A binder that lies across exposed protein loops has a mixed surface to satisfy. Polar groups that give up their water need new partners, while small nonpolar patches need side chains of matching shape. The site on this bacterial DUF1810 domain-containing protein, formed by loops and the helices beside them, posed both problems to an 89-residue helical minibinder. Nothing was measured at the bench: all structures and effects on binding described here were computed.

The target sequence was: MTDTFNLDRFLTAQERDYAAALSELGTGFKASHWIWYIFPQHVDLGRSATARLYGIASLQEAAAYFHHPVLGARLIEATEAALASGVTDPTALFGSPDDLKVRSCLTLFLEVEPGEETLARALTTFYGGRRDEKTLDLLYPDRVAEGDGDDDGPSAQLTEKARHSDQKAGNPSHEANGSEATLKS

The starting binder was: SDEVEMLSEELEWLIHRAKQIEEVLKRRARRRGSSSRETRRLLRRAAAVVRQLRRALRAYRRSPSSRRKAEIIALLAELRELVLALAQQ

Predicted complex (target, then binder):
Amino acid sequence: MTDTFNLDRFLTAQERDYAAALSELGTGFKASHWIWYIFPQHVDLGRSATARLYGIASLQEAAAYFHHPVLGARLIEATEAALASGVTDPTALFGSPDDLKVRSCLTLFLEVEPGEETLARALTTFYGGRRDEKTLDLLYPDRVAEGDGDDDGPSAQLTEKARHSDQKAGNPSHEANGSEATLKS
Amino acid sequence: SDEVEMLSEELEWLIHRAKQIEEVLKRRARRRGSSSRETRRLLRRAAAVVRQLRRALRAYRRSPSSRRKAEIIALLAELRELVLALAQQ
Repeated sequence: MTDTFNLDRFLTAQERDYAAALSELGTGFKASHWIWYIFPQHVDLGRSATARLYGIASLQEAAAYFHHPVLGARLIEATEAALASGVTDPTALFGSPDDLKVRSCLTLFLEVEPGEETLARALTTFYGGRRDEKTLDLLYPDRVAEGDGDDDGPSAQLTEKARHSDQKAGNPSHEANGSEATLKS
Repeated sequence: SDEVEMLSEELEWLIHRAKQIEEVLKRRARRRGSSSRETRRLLRRAAAVVRQLRRALRAYRRSPSSRRKAEIIALLAELRELVLALAQQ
């Protein structure tokens, strides 16, 4: 059978990490960095080489992933493990920003199979049922062009200016330059 | 390079996770009036491993090699185990 989307990249990545990922999810605390290939998201959401390597480019690729007998089953199993942990705060469970990637993943695959109960329950439990609008915009470019009917209102650029104020609070780099002394308590 | 960026991203991700747990444990210790000896030991070891990782990453940036990459991967695995142990406190 031809692997049109090279889904083998996910199987290869999961060979080392899937058992550990499942264990961490079941205990309610993600402690290693496996998010890209256990809860894949749309390729255009990520900027790093790893995020793009394991990004899903289309609904057709997402459907192939979901209907793959191993990969689809593992997505459901990992989601069930996360739900079974009893931790409902996605930032506590997955960490930041991986919590946002899980929301994107759930949104993507619920577009493939809207009736999938495990994924729907996870979206409700962790995110209040709120889908990731960035994922939907990428899947359905025409919805962006049609908008929500704001014909007379300000452009989206003006709305984004209102959100900019949160960034002005932080100027320093977060990169490895942080004080290690914080762990020295 | 992409390898340095990926390894640095994993380190910062683990540091962020460790800090989340440390804040929970500090609140718990204030309520109890003290922290456990095991918790203090784990926090000290995690801080030491973070320092080792920062040095190893700086060395790898200057002179990439498979040996230096393997050392960083081993230290990241150790930090992950410490984070898991702290989460169980």

In the starting model, the binder engaged mainly through helices 1 and 3. On helix 1, Trp13 lay along the target loop from Lys30 to His33, and Arg17 hydrogen-bonded to target backbone. Binder Ile21, Val83 and Ala87 gathered around target Phe29, while binder Arg80 and Leu84 rested against target Ala31. Each step mutated the best binder so far, the incumbent, and was judged against it.

The first step, H16Q/Q20E, improved predicted binding and became the incumbent. On binder helix 1, Gln20 had lacked a steady partner, whereas Glu20 lay against target Gly95 and hydrogen-bonded to the backbone of target Ser96 in a shifted pose. Binder residue 16 only grazed that serine, before and after. A carboxylate is a good acceptor for a backbone NH, which made Q20E the likelier contributor, although the mutations were not separated here.

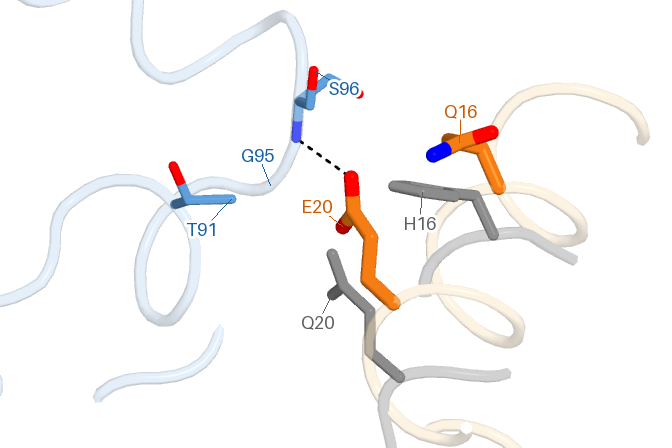
H16Q/Q20E is shown near target Thr91, Gly95 and Ser96, with old side chains in gray, new ones in orange and target residues in blue. Only one of the repeated predictions is pictured each time, with dashes for its possible hydrogen bonds; the text goes by what most predictions agree on, which may be fewer bonds.

E10A/I73E/V83L came next and ranked higher, so all three mutations were carried forward. On binder helix 1, Ala10 brushed target His33 much as the glutamate had. On helix 3, Glu73 came just within reach of target Arg16, where isoleucine had made no steady contact, and Leu83 touched target Phe29 more lightly than valine had. The pose shifted, and binder Arg80 gained a salt bridge to target Glu24. Better charge pairing may have helped, but no single mutation could be credited.

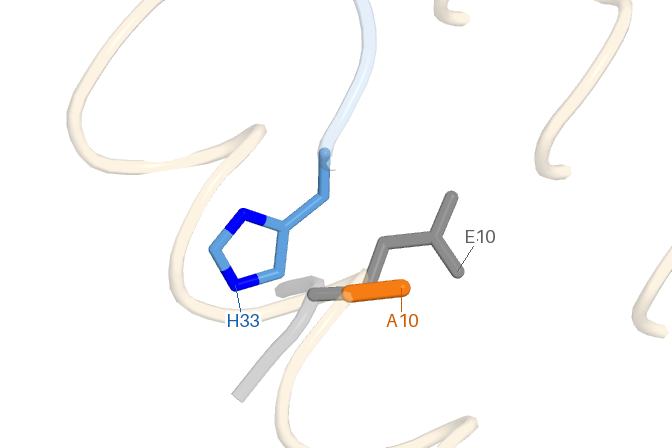
E10A is shown beside target His33.

R17P, in helix 1, was expected to reduce affinity greatly. Binder Arg17 had lain against target Phe29 and Gly95 while hydrogen-bonding to the backbone of target Lys30, Thr91, Ala92 and Leu93, so that one side chain tied together separate stretches of the target. The proline variant could not be placed reliably. Proline offers no donors to backbone carbonyls and also disrupts helices, and either defect could have accounted for the loss.

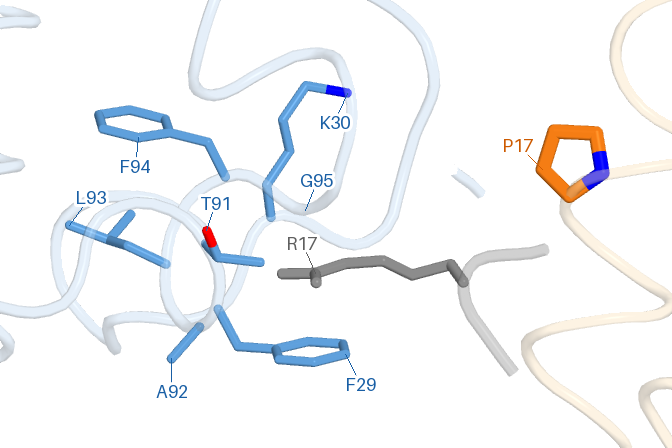
R17P is overlaid on the earlier pose, among target Phe29, Lys30 and Thr91 to Gly95.

With L83P, in helix 3, the design ranked far lower. Binder Leu83 had made only glancing contact with target Phe29, yet its replacement left no dependable pose. So light a contact seemed insufficient to explain the penalty. More probably, proline distorted the helix that also presented binder Arg80, Leu84 and Ala87 to the target.

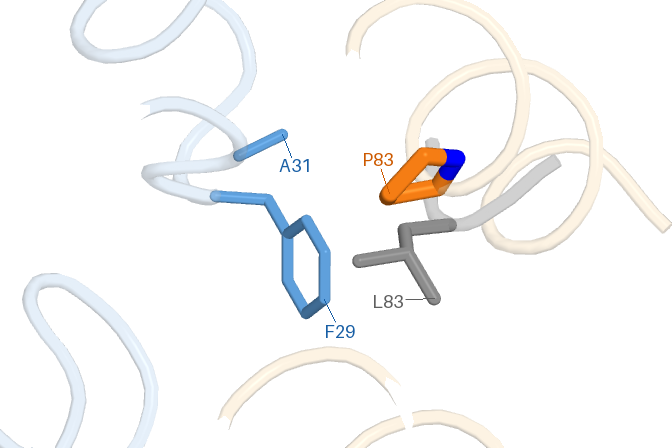
L83P is overlaid on the earlier pose, near target Phe29 and Ala31.

At the neighboring position, L84G underperformed in silico. Binder Leu84 had covered target Ala31, whereas the glycine variant adopted a different pose in which residue 84 merely skimmed target Phe29. An alanine methyl group projects very little, so its partner must supply the reach. Glycine has none, and its flexibility may also have loosened the helix.

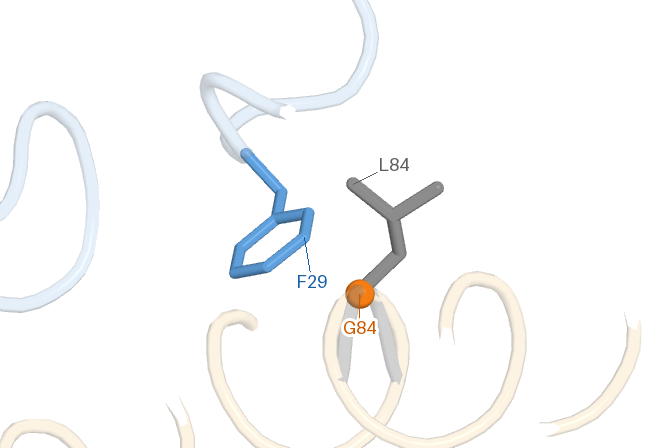
L84G is shown near target Phe29, with the old binder laid onto the new pose.

Predicted binding was sharply reduced by E9T. From helix 1, binder Glu9 had hydrogen-bonded to target Thr50, and with threonine in its place the model settled on no reliable arrangement. Threonine can form hydrogen bonds too, but it is shorter, uncharged and less comfortable in a helix. Polarity alone was apparently not enough.

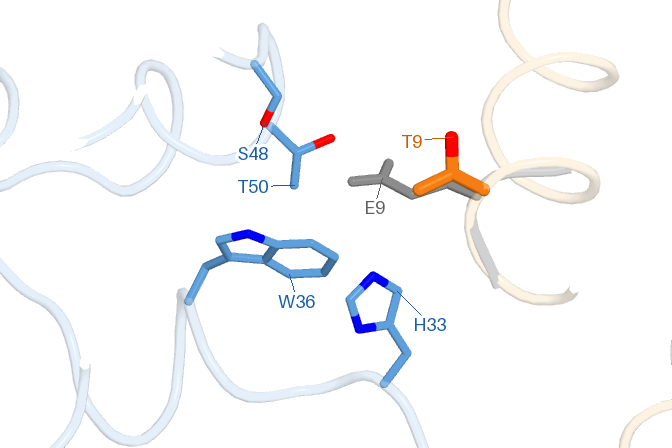
E9T is overlaid on the earlier pose, with target His33, Trp36, Ser48 and Thr50.

The paired helix 1 mutations A10G/R17E ranked far below the incumbent. Binder Ala10 had lightly touched target His33 and binder Arg17 had held its backbone network, but the variant had no trustworthy pose. Glutamate would face carbonyl oxygens with a negative charge and no hydrogen to donate, a plausible cause of the loss. Glycine could have weakened the helix as well, so the blame could not be apportioned.

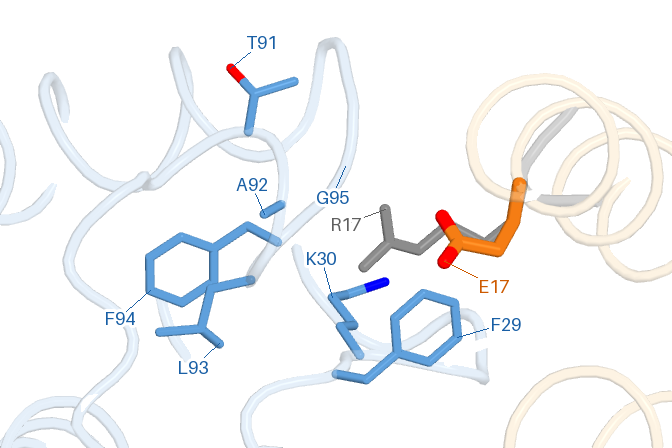
R17E is overlaid on the earlier pose, among target Phe29, Lys30 and Thr91 to Gly95.

Q16M, also in helix 1, underperformed by a wide margin in silico. Binder Gln16 had no steady target contact in the incumbent, and Met16 just reached target Ser96 as the pose shifted. A nonpolar side chain may have been a poor match for this polar edge, but the contacts did not explain the size of the effect.

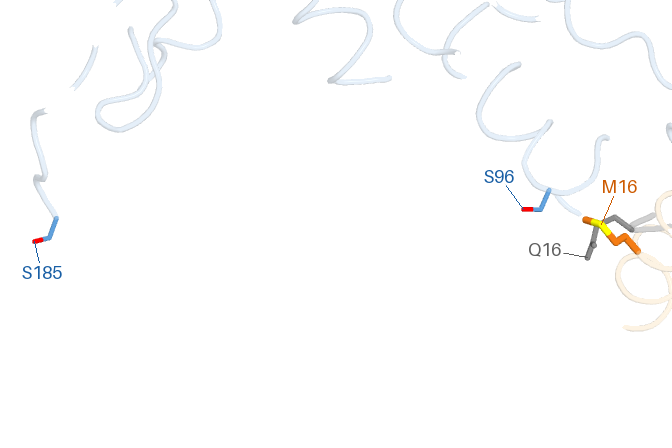
Q16M is shown near target Ser96 and Ser185.

For W13Q, a large reduction in affinity was expected. Binder Trp13 had spread across target Lys30, Ala31, Ser32 and His33 and hydrogen-bonded to target Asp98; without it, the binder's placement became uncertain. An indole combines a broad, rigid face with a precisely directed NH. Glutamine retains a donor but lacks the face, which suggested that covering the loop was an important part of the tryptophan's role.

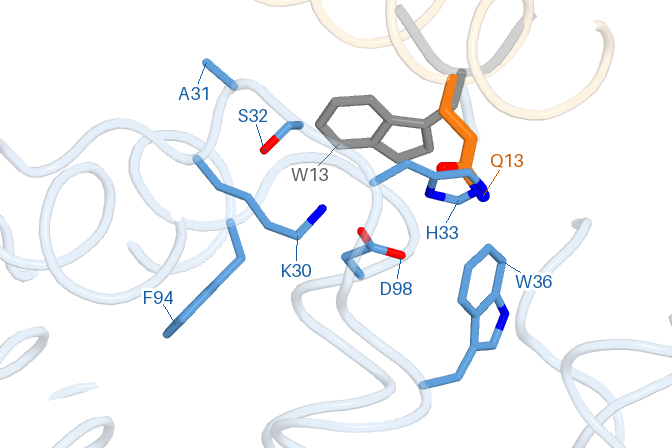
W13Q is overlaid on the earlier pose, with target Lys30 to His33, Trp36, Phe94 and Asp98.

The next step, E9Y, ranked much lower. Where binder Glu9 had bonded to target Thr50, tyrosine yielded no credible pose. A small and a large hydroxyl-bearing residue had now both failed to substitute. Length alone was therefore an unlikely explanation, and the position appeared to favor a charged acceptor on a flexible arm.

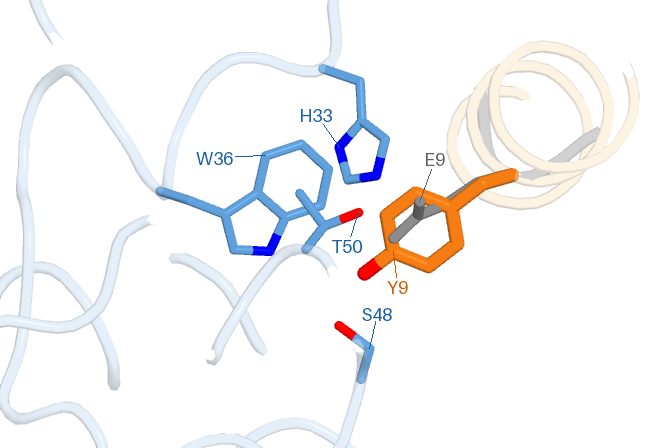
E9Y is overlaid on the earlier pose, with target His33, Trp36, Ser48 and Thr50.

Q16H, which restored the starting residue, was expected to enhance affinity and gave a new incumbent. Binder Gln16 had been without a steady partner, but in the shifted pose His16 hydrogen-bonded to the backbone of target Ser96. The same histidine had only grazed that serine in the starting design, so its value probably depended on the mutations acquired since. The result also strengthened the inference that Q20E had driven the first gain.

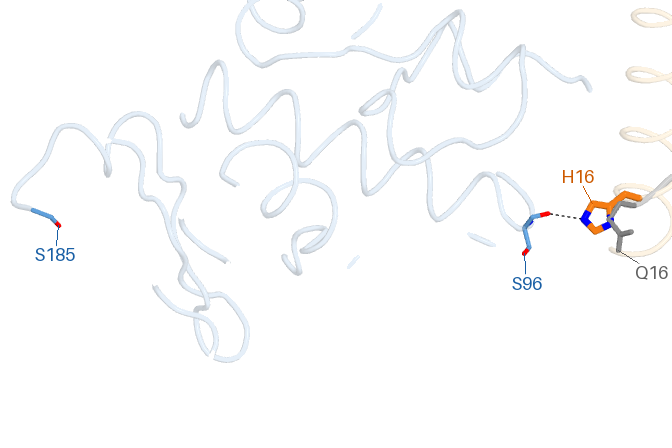
Q16H is shown near target Ser96 and Ser185.

L11V outperformed that design in silico and was retained. Neither leucine nor valine at this helix 1 position made steady contact with the target. The pose nevertheless shifted, bringing binder Trp13 to pack against target Asp98 and binder Leu83 against target Phe29. The benefit was presumably indirect, perhaps because the smaller side chain altered how the binder's helices sat together.

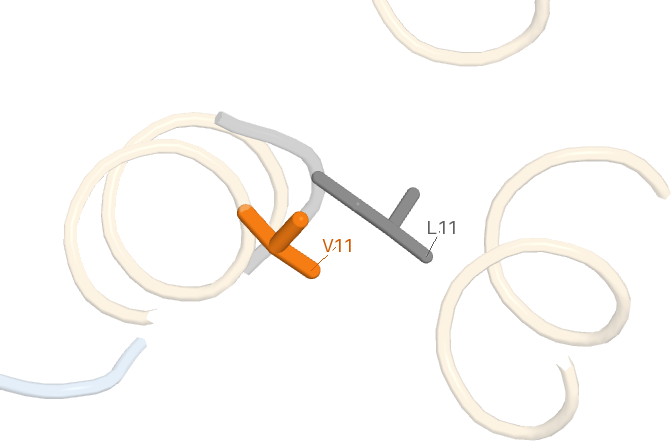
L11V is shown on the binder, with no target residue close enough to be drawn.

With H16E, predicted binding was reduced. Binder His16 had bonded to the backbone of target Ser96 and leaned on target Ser185, and Glu16 kept neither contact. Histidine can donate as well as accept a hydrogen bond and offers a flat ring for packing. Glutamate may have suffered from lacking these features, or from placing another negative charge one helical turn from binder Glu20.

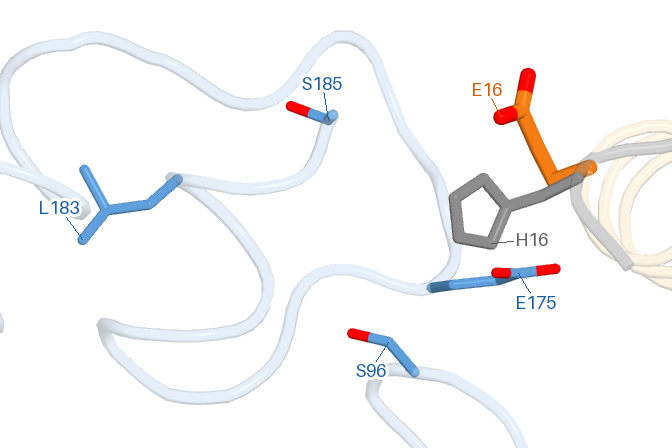
H16E is shown with target Ser96, Glu175, Leu183 and Ser185.

I21L, an exchange of isomers in helix 1, ranked far lower. Both side chains lay against target Phe29, but the pose moved. Binder Glu9 lost its hydrogen bond to target Thr50, and binder Trp13 and Arg80 lost their packing against target Asp98 and Glu24, respectively. A new bond from that arginine to the backbone of target Ala31 evidently did not compensate. The branching of residue 21 seemed to influence how the whole binder was seated.

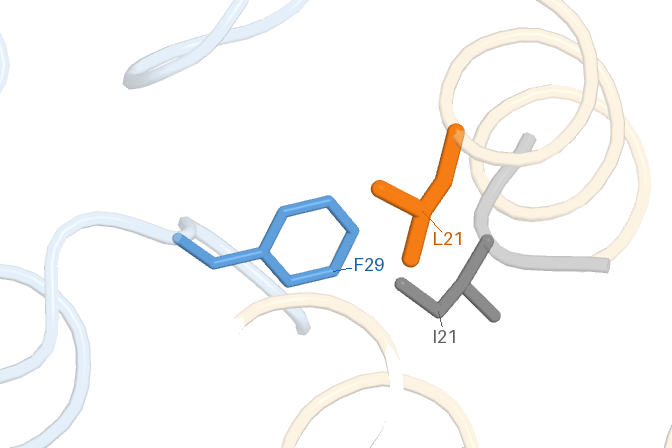
I21L is shown beside target Phe29.

A10E/L84I was expected to reduce affinity substantially. Locally little changed, since binder residue 10 still met target His33 and binder residue 84 still met target Ala31. In the shifted pose, however, binder Arg80 gave up its salt bridge and packing with target Glu24 for a bond to the backbone of target Ala31, and binder Trp13 no longer packed against target Asp98. The resemblance to I21L suggested a similar displacement, which either mutation could have caused.

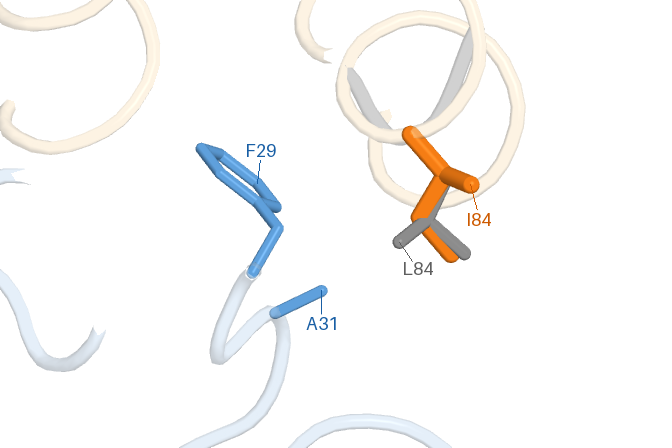
L84I is shown near target Phe29 and Ala31, with the old binder laid onto the new pose.

The combination H16Q/I21L ranked lower than the incumbent. Binder Gln16 lost the histidine's contacts with target Ser96 and Ser185, while binder Leu21 stayed against target Phe29. The penalty was milder than for I21L alone, even though glutamine had earlier ranked below histidine. The contacts did not explain this, and the two effects apparently did not simply add.

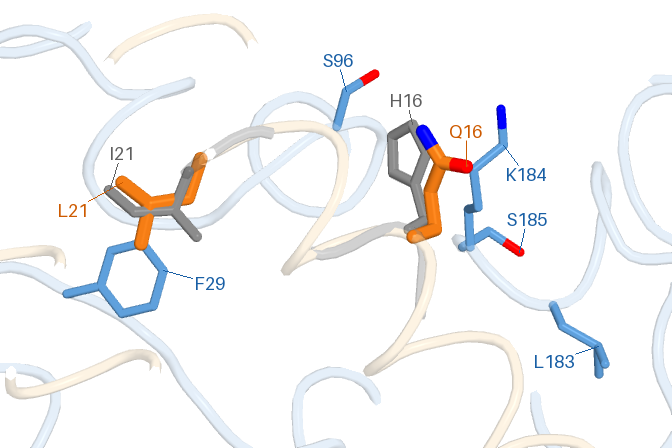
H16Q/I21L is shown with target Phe29, Ser96 and Leu183 to Ser185.

The best design overall was thus the incumbent established by L11V, which carried E10A/L11V/Q20E/I73E/V83L relative to the start. It ranked far higher than the starting binder, and its interface was predicted with confidence.

Its sequence was: SDEVEMLSEAVEWLIHRAKEIEEVLKRRARRRGSSSRETRRLLRRAAAVVRQLRRALRAYRRSPSSRRKAEIEALLAELRELLLALAQQ

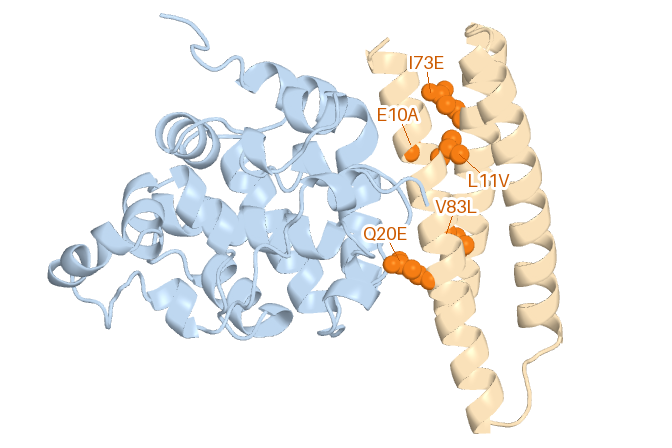
The whole final complex is shown with the target in pale blue, the binder in pale orange and the side chains that differ from the start as orange spheres.

Against this target, the predictions favored a binder whose helix 1 covered the loops and satisfied their backbone. At its center stood Trp13, with a broad ring for target Lys30 to His33 and a donor for target Asp98, and Arg17, with donors for the backbone carbonyls of target Lys30 and Thr91 to Leu93. On one flank, binder Glu9 offered a carboxylate to target Ser48 and Thr50. On the other, binder His16 and Glu20 engaged the backbone of target Ser96.

The favored nonpolar contacts placed binder Ile21, Leu83 and Ala87 around target Phe29, and binder Leu14 and Leu84 over target Ala31, with valine preferred to leucine away from the interface at binder position 11. The best model also set binder Ala10 against target His33 and paired binder Glu73 and Arg80 with target Arg16 and Glu24, respectively, although none of these was tested singly. The predictions disfavored proline in the contacting helices, glycine at binder position 84, methionine or glutamate at 16, and every replacement tried for binder Glu9, Trp13 or Arg17. They also cautioned against treating similar side chains as interchangeable, since leucine at binder position 21 kept its local contact while distant ones were lost.